# Side-chain swaps in a minibinder against a DUF4351 protein

The site posed a problem of mixed chemistry. Its largely helical surface set leucines, alanines and aromatic rings among glutamates and arginines, so a binder had to cover nonpolar patches while accommodating the charges beside them. The target was a DUF4351 domain-containing protein from Nostocales, possibly just one domain of it. Every structure and binding effect described here was a computational prediction, not a measurement.

Target sequence: MNLSQAYLEWEQQTELRGVERGKEQERREIVENLLLARFGVLDSQLAAIVQPILNLPATEYAALLLQFSSLSREDLLARFG

Starting binder: SMLRREIRKAREAQEKARRALEESRERLGDEEDYRQLEGILKAKERMLEEALRRAPELPPAEAVAILAQVARLFRYLPEFIQML

Folding the sequences together gives this model.
């Protein structure tokens, strides 16, 4: 296993540990606020994808945030629903 | 403003990560290992550049959230290097 792969695996595990250590509430509020701001509502379908989004590896989460404005409600529900 | 503060934090995190990588070069000893970590850092830098380019087009709350996450990604690299 090369060093790049080791780093990415460690980063993923470290992000997950941070979530377990009580940073979840802050991150959850960020995602909830993004969905509400983007779609005007946080209904039961959108609320259900919050945790799957939070479970993304750190780099994938950052990539999702960068493209968030170009994703439709349907795209998000299909991917995480 | 909150956006300007988050930009400053992300750039500071980038600088610290690059400094940590450069300082580790002597200790790593293996040019391949250094090149692999530098590749990781450059990928994160590309994310920051994209975030900065997109920020003016986004609602402030979205721009802030993106920059905060990118800053967090930079802070992981020095932590990993410390374990080597």
């Amino acid at each position: 296993m090369n060093l790049s792969q080791a780093y990415l695996e460690w980063e993923q595990q470290t992000e997950l540990r941070g979530v377990e250590r009580g940073k979840e509430q802050e991150r959850r509020e960020i995602v909830e606020n993004l969905l509400l701001a983007r779609f005007g509502v946080l209904d039961s379908q959108l609320a259900a994808i919050v945790q799957p989004i939070l479970n993304l590896p750190a780099t994938e989460y950052a990539a999702l945030l960068l493209q968030f404005s170009s994703l439709s409600r349907e795209d998000l529900l299909a991917r995480f629903g | 403003s909150m956006l300007r503060r988050e930009i400053r934090k992300a750039r500071e995190a980038q600088e610290k990560a690059r400094r940590a990588l450069e300082e580790s070069r002597e200790r790593l000893g293996d040019e391949e290992d250094y090149r692999q970590l530098e590749g990781i850092l450059k990928a994160k830098e590309r994310m920051l550049e994209e975030a900065l380019r997109r920020a003016p087009e986004l609602p402030p709350a979205e721009a802030v959230a993106i920059l905060a996450q990118v800053a967090r990604l930079f802070r992981y690299l020095p932590e990993f290097i410390q374990m080597l």

The 84-residue binder faced the target with its second and third helices. All swaps were in the binder, and each trial was built on and compared with the best design so far, called the reference.

## Trial 1: Ile66Phe

Binder Ile66, in the third helix, lay against the target's Leu65 and Leu66. Once Ile66Phe was introduced, the predicted binding became neither tighter nor weaker, and the starting design remained the reference. The ring could not be placed with confidence, but it may simply have offered another nonpolar partner for the leucines.

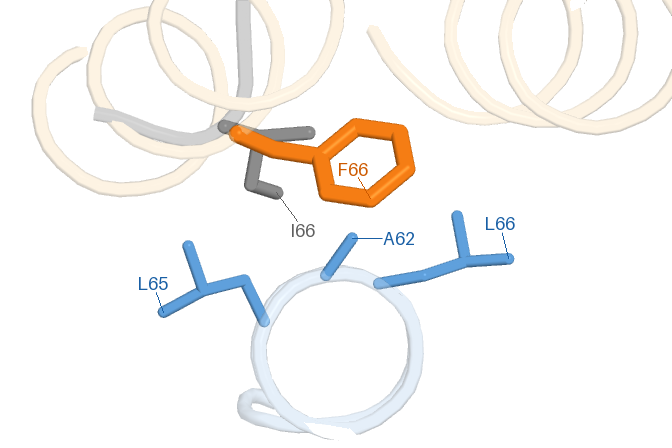
Ile66Phe beside target Ala62, Leu65 and Leu66, with the old side chain gray, the new one orange and the target's residues blue. Only one of the repeated predictions is pictured each time, with dashes for its possible hydrogen bonds; the text counts only contacts that most of the models share.

## Trial 2: Gln69Lys and Tyr76His

In the third helix, Gln69 hydrogen-bonded to the backbone of target Ala58 and touched Tyr61, Ala62 and Leu65. Binder Tyr76 covered the target's Trp10, Glu11, Thr14 and Glu15, hydrogen-bonding to Glu15. For this pair of swaps, the model expected binding to hold, and the reference stood. No reliable pose emerged to explain why two well-connected residues could be replaced, although histidine did retain a ring capable of hydrogen bonding.

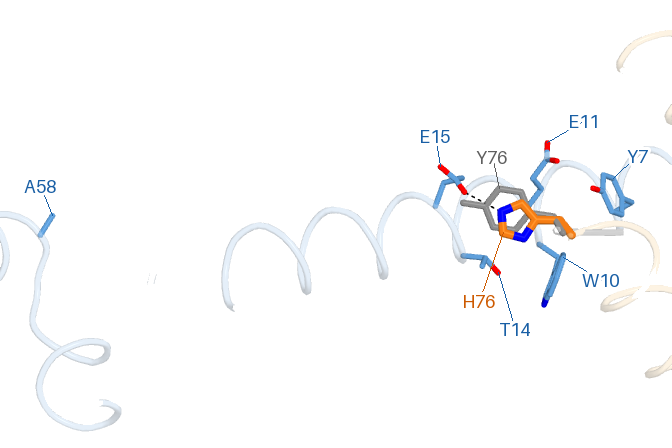
Tyr76His with target Tyr7, Trp10, Glu11, Thr14, Glu15 and Ala58.

## Trial 3: Gln36Tyr and Phe80Met

Gln36, in the second helix, touched target Asn2 and hydrogen-bonded to the backbone of Leu3 and Ser4. Binder Phe80, late in the third helix, rested on the target's Leu3, Ala6, Tyr7 and Trp10. When binding was modelled for this variant, the result was a loss relative to the reference, and both swaps were dropped. The pose was uncertain, and losing either the amide or the flat ring could have been responsible.

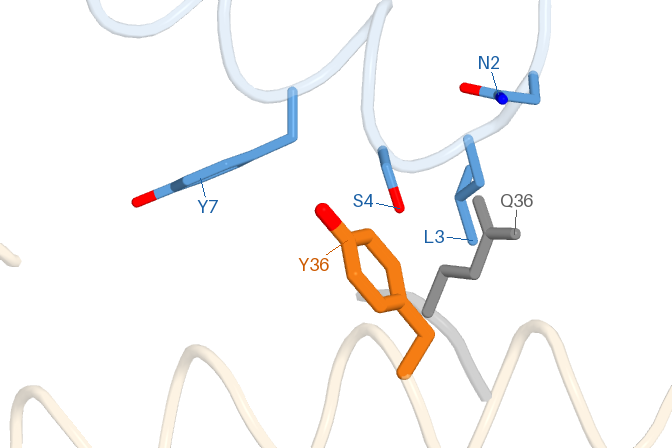
Gln36Tyr with target Asn2, Leu3, Ser4 and Tyr7.

## Trial 4: Glu62Ser

Binder Glu62, early in the third helix, leaned on target Leu34. The model suggested that Glu62Ser did not affect recognition of the target, so glutamate stayed. The shorter serine only grazed Leu34, which implied that neither this contact nor the negative charge contributed much here.

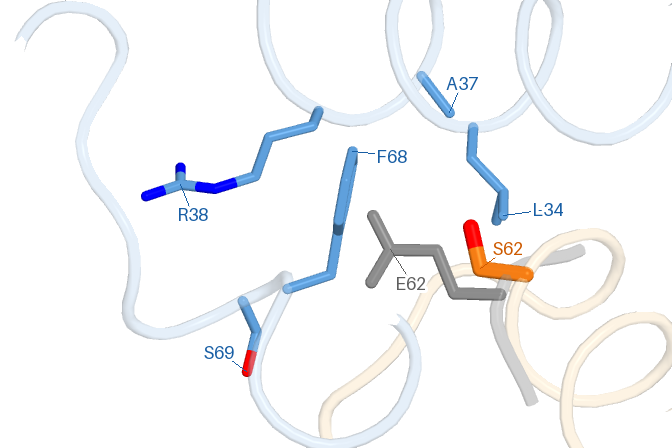
Glu62Ser with target Leu34, Ala37, Arg38, Phe68 and Ser69.

## Trial 5: Gln36His and Phe80Asp

These swaps replaced the amide bonded to the backbone of target Leu3 and Ser4, and the ring lying on Leu3, Ala6, Tyr7 and Trp10. If the binder took on both, its engagement was predicted to be impaired, and neither was kept. There was no trustworthy pose. A carboxylate would be costly to bury against those nonpolar groups, though the histidine may also have contributed.

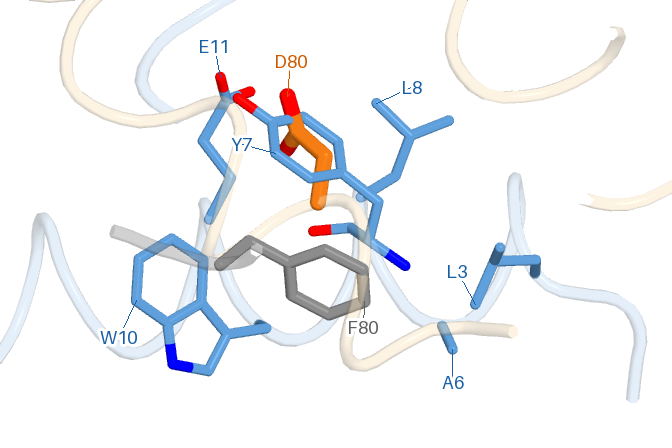
Phe80Asp, laid onto the earlier design's pose, with target Leu3, Ala6, Tyr7, Leu8, Trp10 and Glu11.

## Trial 6: Leu37Glu

Binder Leu37, in the second helix, packed against target Leu3. Carrying Leu37Glu, the binder was predicted to bind worse than the reference, so leucine was retained. Glutamate's position was unresolved, but the swap probably traded a good leucine pairing for a charge that Leu3 could do nothing to stabilize.

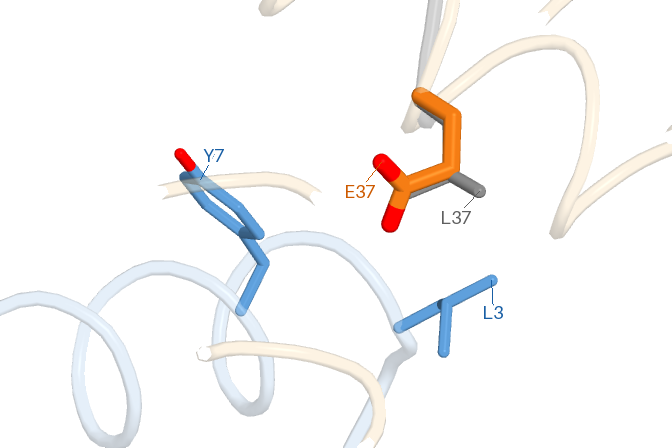
Leu37Glu, laid onto the earlier design's pose, with target Leu3 and Tyr7.

## Trial 7: Tyr76Ile and Phe80Ser

Binder Tyr76 and Phe80, a helical turn apart, both touched target Trp10, and Tyr76 also bonded to Glu15. Once both swaps were introduced, the binder became a weaker one in the prediction, and the variant was set aside. Its pose was unreliable. Removing both rings presumably left Trp10 poorly covered, and isoleucine had no hydroxyl for Glu15, but the two effects could not be separated.

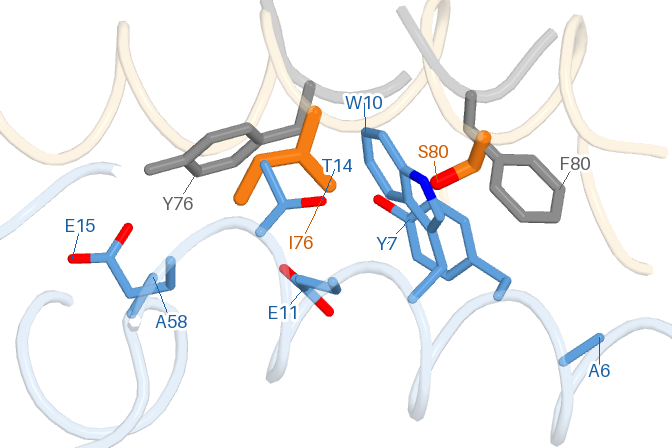
Tyr76Ile and Phe80Ser with target Ala6, Tyr7, Trp10, Glu11, Thr14, Glu15 and Ala58.

## Trial 8: Glu50Arg and Arg54Ser

Late in the second helix, Glu50 just brushed target Leu66, while binder Arg54 hydrogen-bonded to target Ser69 and the backbone of target Leu66. For the two swaps together, the model expected binding to hold, leaving the reference unchanged. Neither new residue kept a steady contact. Arg54's bonds may have been worth little, as is common where water competes at an interface's edge.

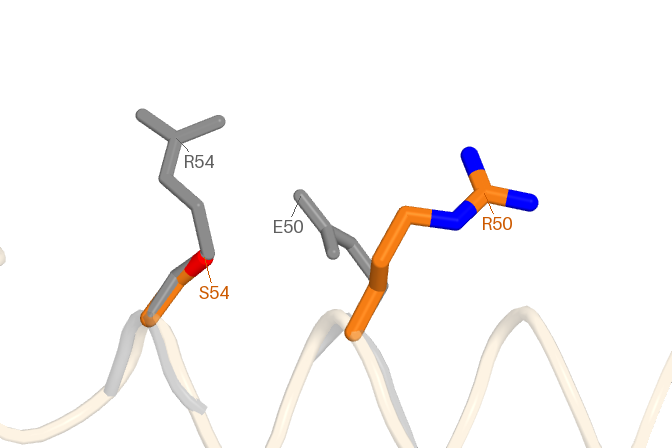
Arg54Ser and Glu50Arg, with the old binder laid onto the new pose and no target residue near enough to be drawn.

## Trial 9: Arg54Phe and Leu73Tyr

Binder Arg54 bonded to the target's Leu66 and Ser69, and binder Leu73, in the third helix, sat on target Ala58 and Thr59. Modelling of the variant's binding gave parity with the reference, and it was not adopted. The pose shifted: Phe54 found no lasting partner, Tyr73 lay on target Glu11 and Glu15, and binder Lys44 lost its hydrogen bond to target Tyr7. The new packing may have offset the losses, and Arg54 again appeared dispensable.

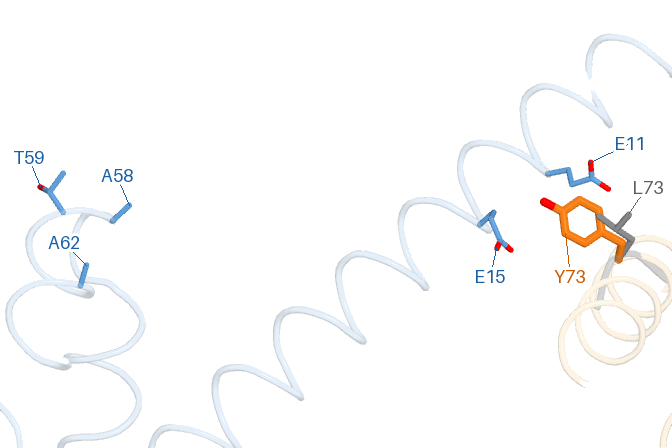
Leu73Tyr with target Glu11, Glu15, Ala58, Thr59 and Ala62.

## Trial 10: Asp33Ile

Binder Asp33, early in the second helix, lay against target Leu3. The model suggested that Asp33Ile enhanced recognition of the target, and this variant became the reference. The contacts did not explain the gain: isoleucine scarcely reached Leu3, and binder Gln36 lost both its contact with target Asn2 and its bond to the Ser4 backbone. Removing a charge beside Leu3 may have helped, which would agree with the cost of adding one at binder position 37.

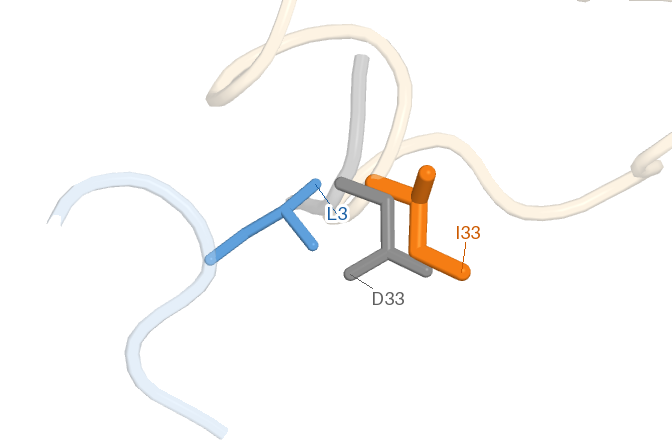
Asp33Ile beside target Leu3.

## Trial 11: Phe80Ile

Binder Phe80 spanned the target's Leu3, Ala6, Tyr7 and Trp10. If the binder took on Phe80Ile, its engagement was expected to be severely impaired, so the ring stayed. No dependable pose was obtained, but this lone swap showed that the position mattered. Hydrophobicity was apparently not enough, perhaps because a short, branched chain could not match a ring's broad face.

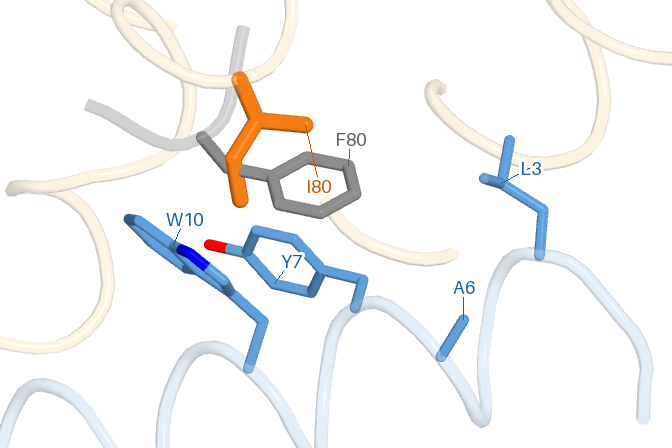
Phe80Ile with target Leu3, Ala6, Tyr7 and Trp10.

## Trial 12: Met47Glu and Gln69Arg

In the reference, Met47 of the second helix covered target Thr59, Ala62 and Ala63. Binder Gln69 bonded to the backbone of target Ala58 and touched Tyr61, Ala62 and Leu65. Carrying both swaps, the binder was predicted to bind worse than the reference, and they were discarded. The pose was uncertain. Lysine had been tolerated at position 69 in another pair, so glutamate against the alanines seemed a plausible cause, though arginine's bulk could not be excluded.

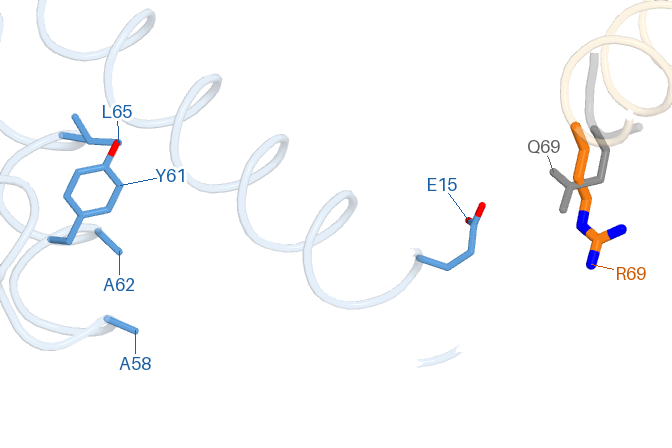
Gln69Arg with target Glu15, Ala58, Tyr61, Ala62 and Leu65.

## Trial 13: Ile66Leu and Pro78Ala

Binder Ile66 touched the target's Leu65 and Leu66, while Pro78, within the third helix, had no steady target contact. Once these swaps were introduced, the binder became a much tighter one in the prediction, and both entered the reference.

The new leucine met the same two target leucines, and Ala78 still had no steady partner. Elsewhere, binder Glu62 reached target Phe68, binder Tyr76 reached target Ala58, and the backbone of binder Leu77 hydrogen-bonded to target Tyr7, while binder Lys44 lost its bond to that tyrosine. Alanine and leucine favor helices more than proline and isoleucine do, so the third helix may have seated better. Neither swap was tested alone, and the credit belonged to the pair.

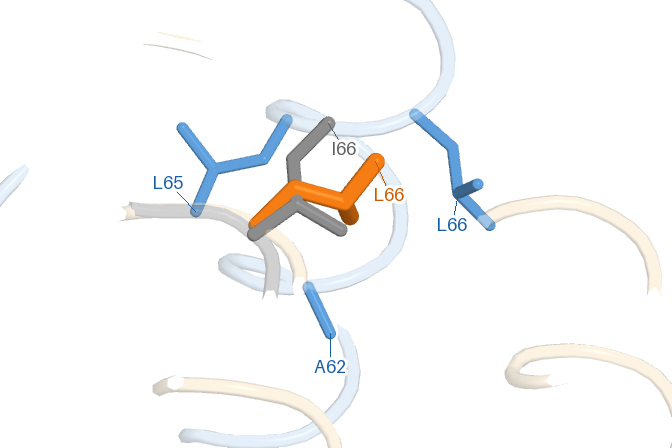
Ile66Leu with target Ala62, Leu65 and Leu66.

## Trial 14: Glu62Lys and Leu66Tyr

Binder Glu62 now touched target Leu34 and Phe68, and the binder's Leu66 touched the target's Leu65 and Leu66. For this pair, the model expected binding to fall sharply, and the reference was kept. With no credible pose, the cause remained open. Lysine might have been repelled by target Arg38, or tyrosine's hydroxyl might have been stranded among leucines. Serine and phenylalanine had each been neutral at these respective positions, but in the starting design.

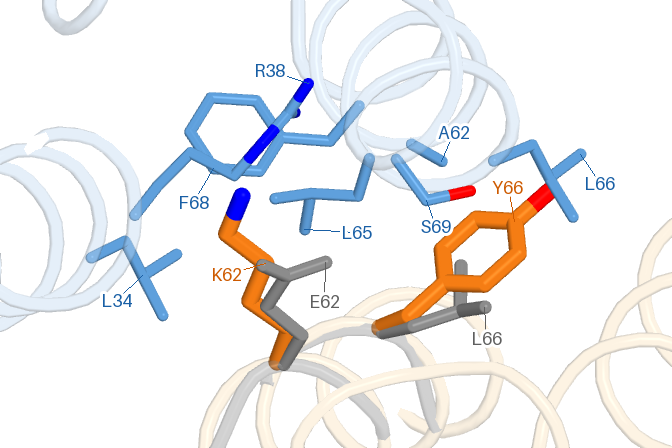
Glu62Lys and Leu66Tyr, laid onto the earlier design's pose, with target Leu34, Arg38, Ala62, Leu65, Leu66, Phe68 and Ser69.

## Trial 15: Ile40Met and Gln69Phe

Ile40, in the second helix, rested on target Ser4 and Tyr7, and binder Gln69 still bonded to the backbone of target Ala58. Computed binding for the variant showed a large loss relative to the reference, and neither swap survived. The pose could not be trusted. Phenylalanine, unlike glutamine or the tolerated lysine, had no side-chain donor for that backbone, but methionine may equally have fitted poorly against Tyr7.

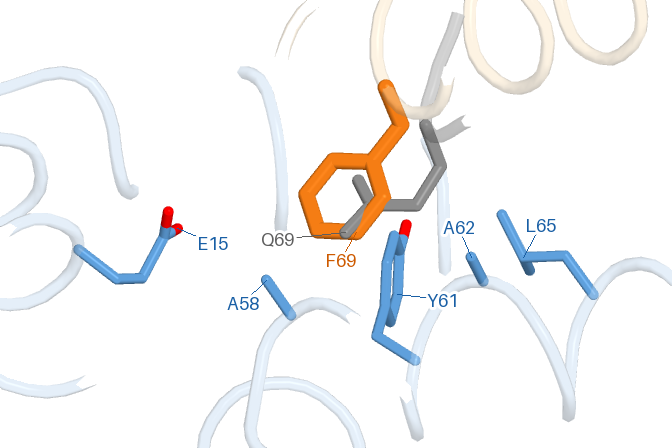
Gln69Phe with target Glu15, Ala58, Tyr61, Ala62 and Leu65.

## Trial 16: Ala61Phe and Arg72Pro

In the third helix, Ala61 made marginal contact with target Leu34, and binder Arg72 sat near the like charge of target Arg27. The model suggested that the two swaps greatly hindered recognition of the target, and both were abandoned.

Phe61 packed against target Asn33 and Leu34, while Pro72 made no steady contact. Binder Glu62 lost target Phe68, and binder Gln69 and Tyr76 lost their hydrogen bonds to target Ala58 and Glu15. Proline probably distorted the helix, outweighing any relief from charge repulsion, although the added ring could also have displaced it.

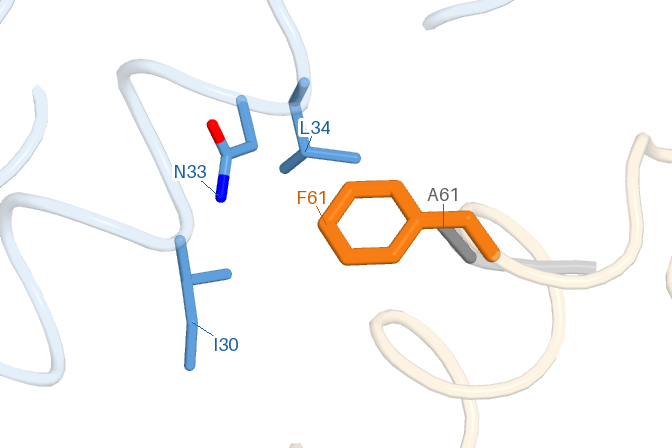
Ala61Phe with target Ile30, Asn33 and Leu34.

## Trial 17: Leu77Val

Binder Leu77, in the third helix, packed against target Tyr7 and hydrogen-bonded to it through the backbone. If the binder took on Leu77Val, its engagement was predicted to be enhanced, and this variant became the reference. Valine kept the packing but not the bond. Binder Ile40 gained target Leu3 and binder Tyr76 gained target Tyr7, while binder Phe80 lost target Leu3. The smaller side chain may have let its neighbors settle more closely around Tyr7.

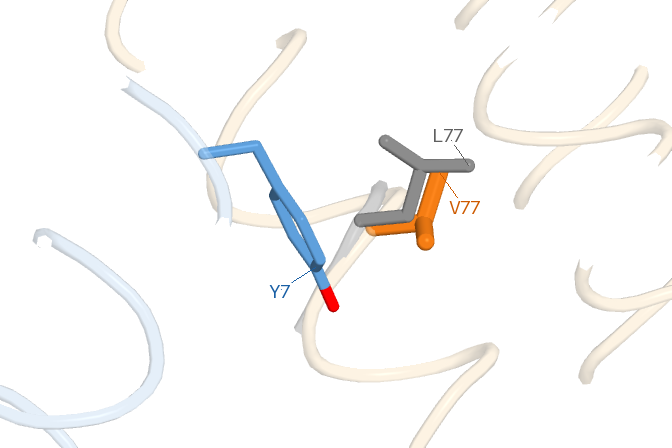
Leu77Val beside target Tyr7.

## Trial 18: Phe80Leu

Binder Phe80 now lay on target Ala6, Tyr7 and Trp10. Carrying Phe80Leu, the binder was predicted to bind far worse than the reference, and phenylalanine was retained. Leucine reached Tyr7 and Trp10 but not Ala6. Together with the isoleucine result, this suggested that the patch needed the size and flatness of a ring.

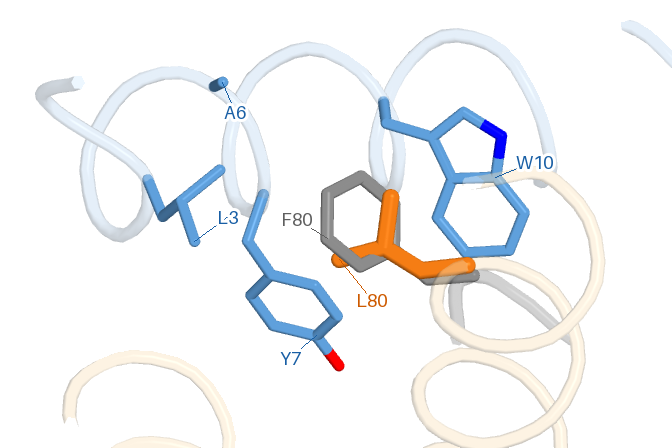
Phe80Leu with target Leu3, Ala6, Tyr7 and Trp10.

## The resulting design

The best design came from trial 17 and carried Asp33Ile, Ile66Leu, Leu77Val and Pro78Ala. It was predicted to bind far better than the starting design, and its interface was modelled with confidence.

Final sequence: SMLRREIRKAREAQEKARRALEESRERLGDEEIYRQLEGILKAKERMLEEALRRAPELPPAEAVALLAQVARLFRYVAEFIQML

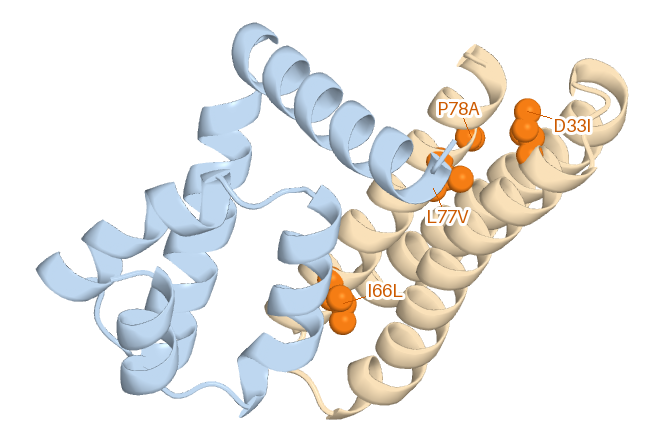
The final complex, with the target pale blue, the binder pale orange and the side chains that differ from the start as orange spheres.

## What the predictions favored at this site

The clearest preference was for binder Phe80 against the target's Ala6, Tyr7 and Trp10. Every variant that replaced it fared worse, including two single aliphatic swaps. Nearby, the predictions favored a compact valine at binder position 77 against target Tyr7, and uncharged, nonpolar residues at binder positions 33 and 37 around target Leu3.

Across the interface, binder Met47 and Leu66 supplied nonpolar cover for the target's stretch from Ala62 to Leu66. Binder Gln69 and Tyr76 combined packing with hydrogen bonds to the target's Ala58 backbone and Glu15. These four were changed only in pairs, apart from one neutral swap at position 66, so their requirements were less certain. Positions 69 and 76 appeared to accept other hydrogen-bond donors, while Glu50, Arg54 and Glu62 seemed open to some substitutions.

The predictions argued against acidic side chains beside target Leu3 and against aliphatic substitutes for binder Phe80. More tentatively, since the evidence came from paired swaps, they disfavored an acid at binder position 47, a ring at 69, lysine at 62 combined with tyrosine at 66, and proline within the binder's third helix.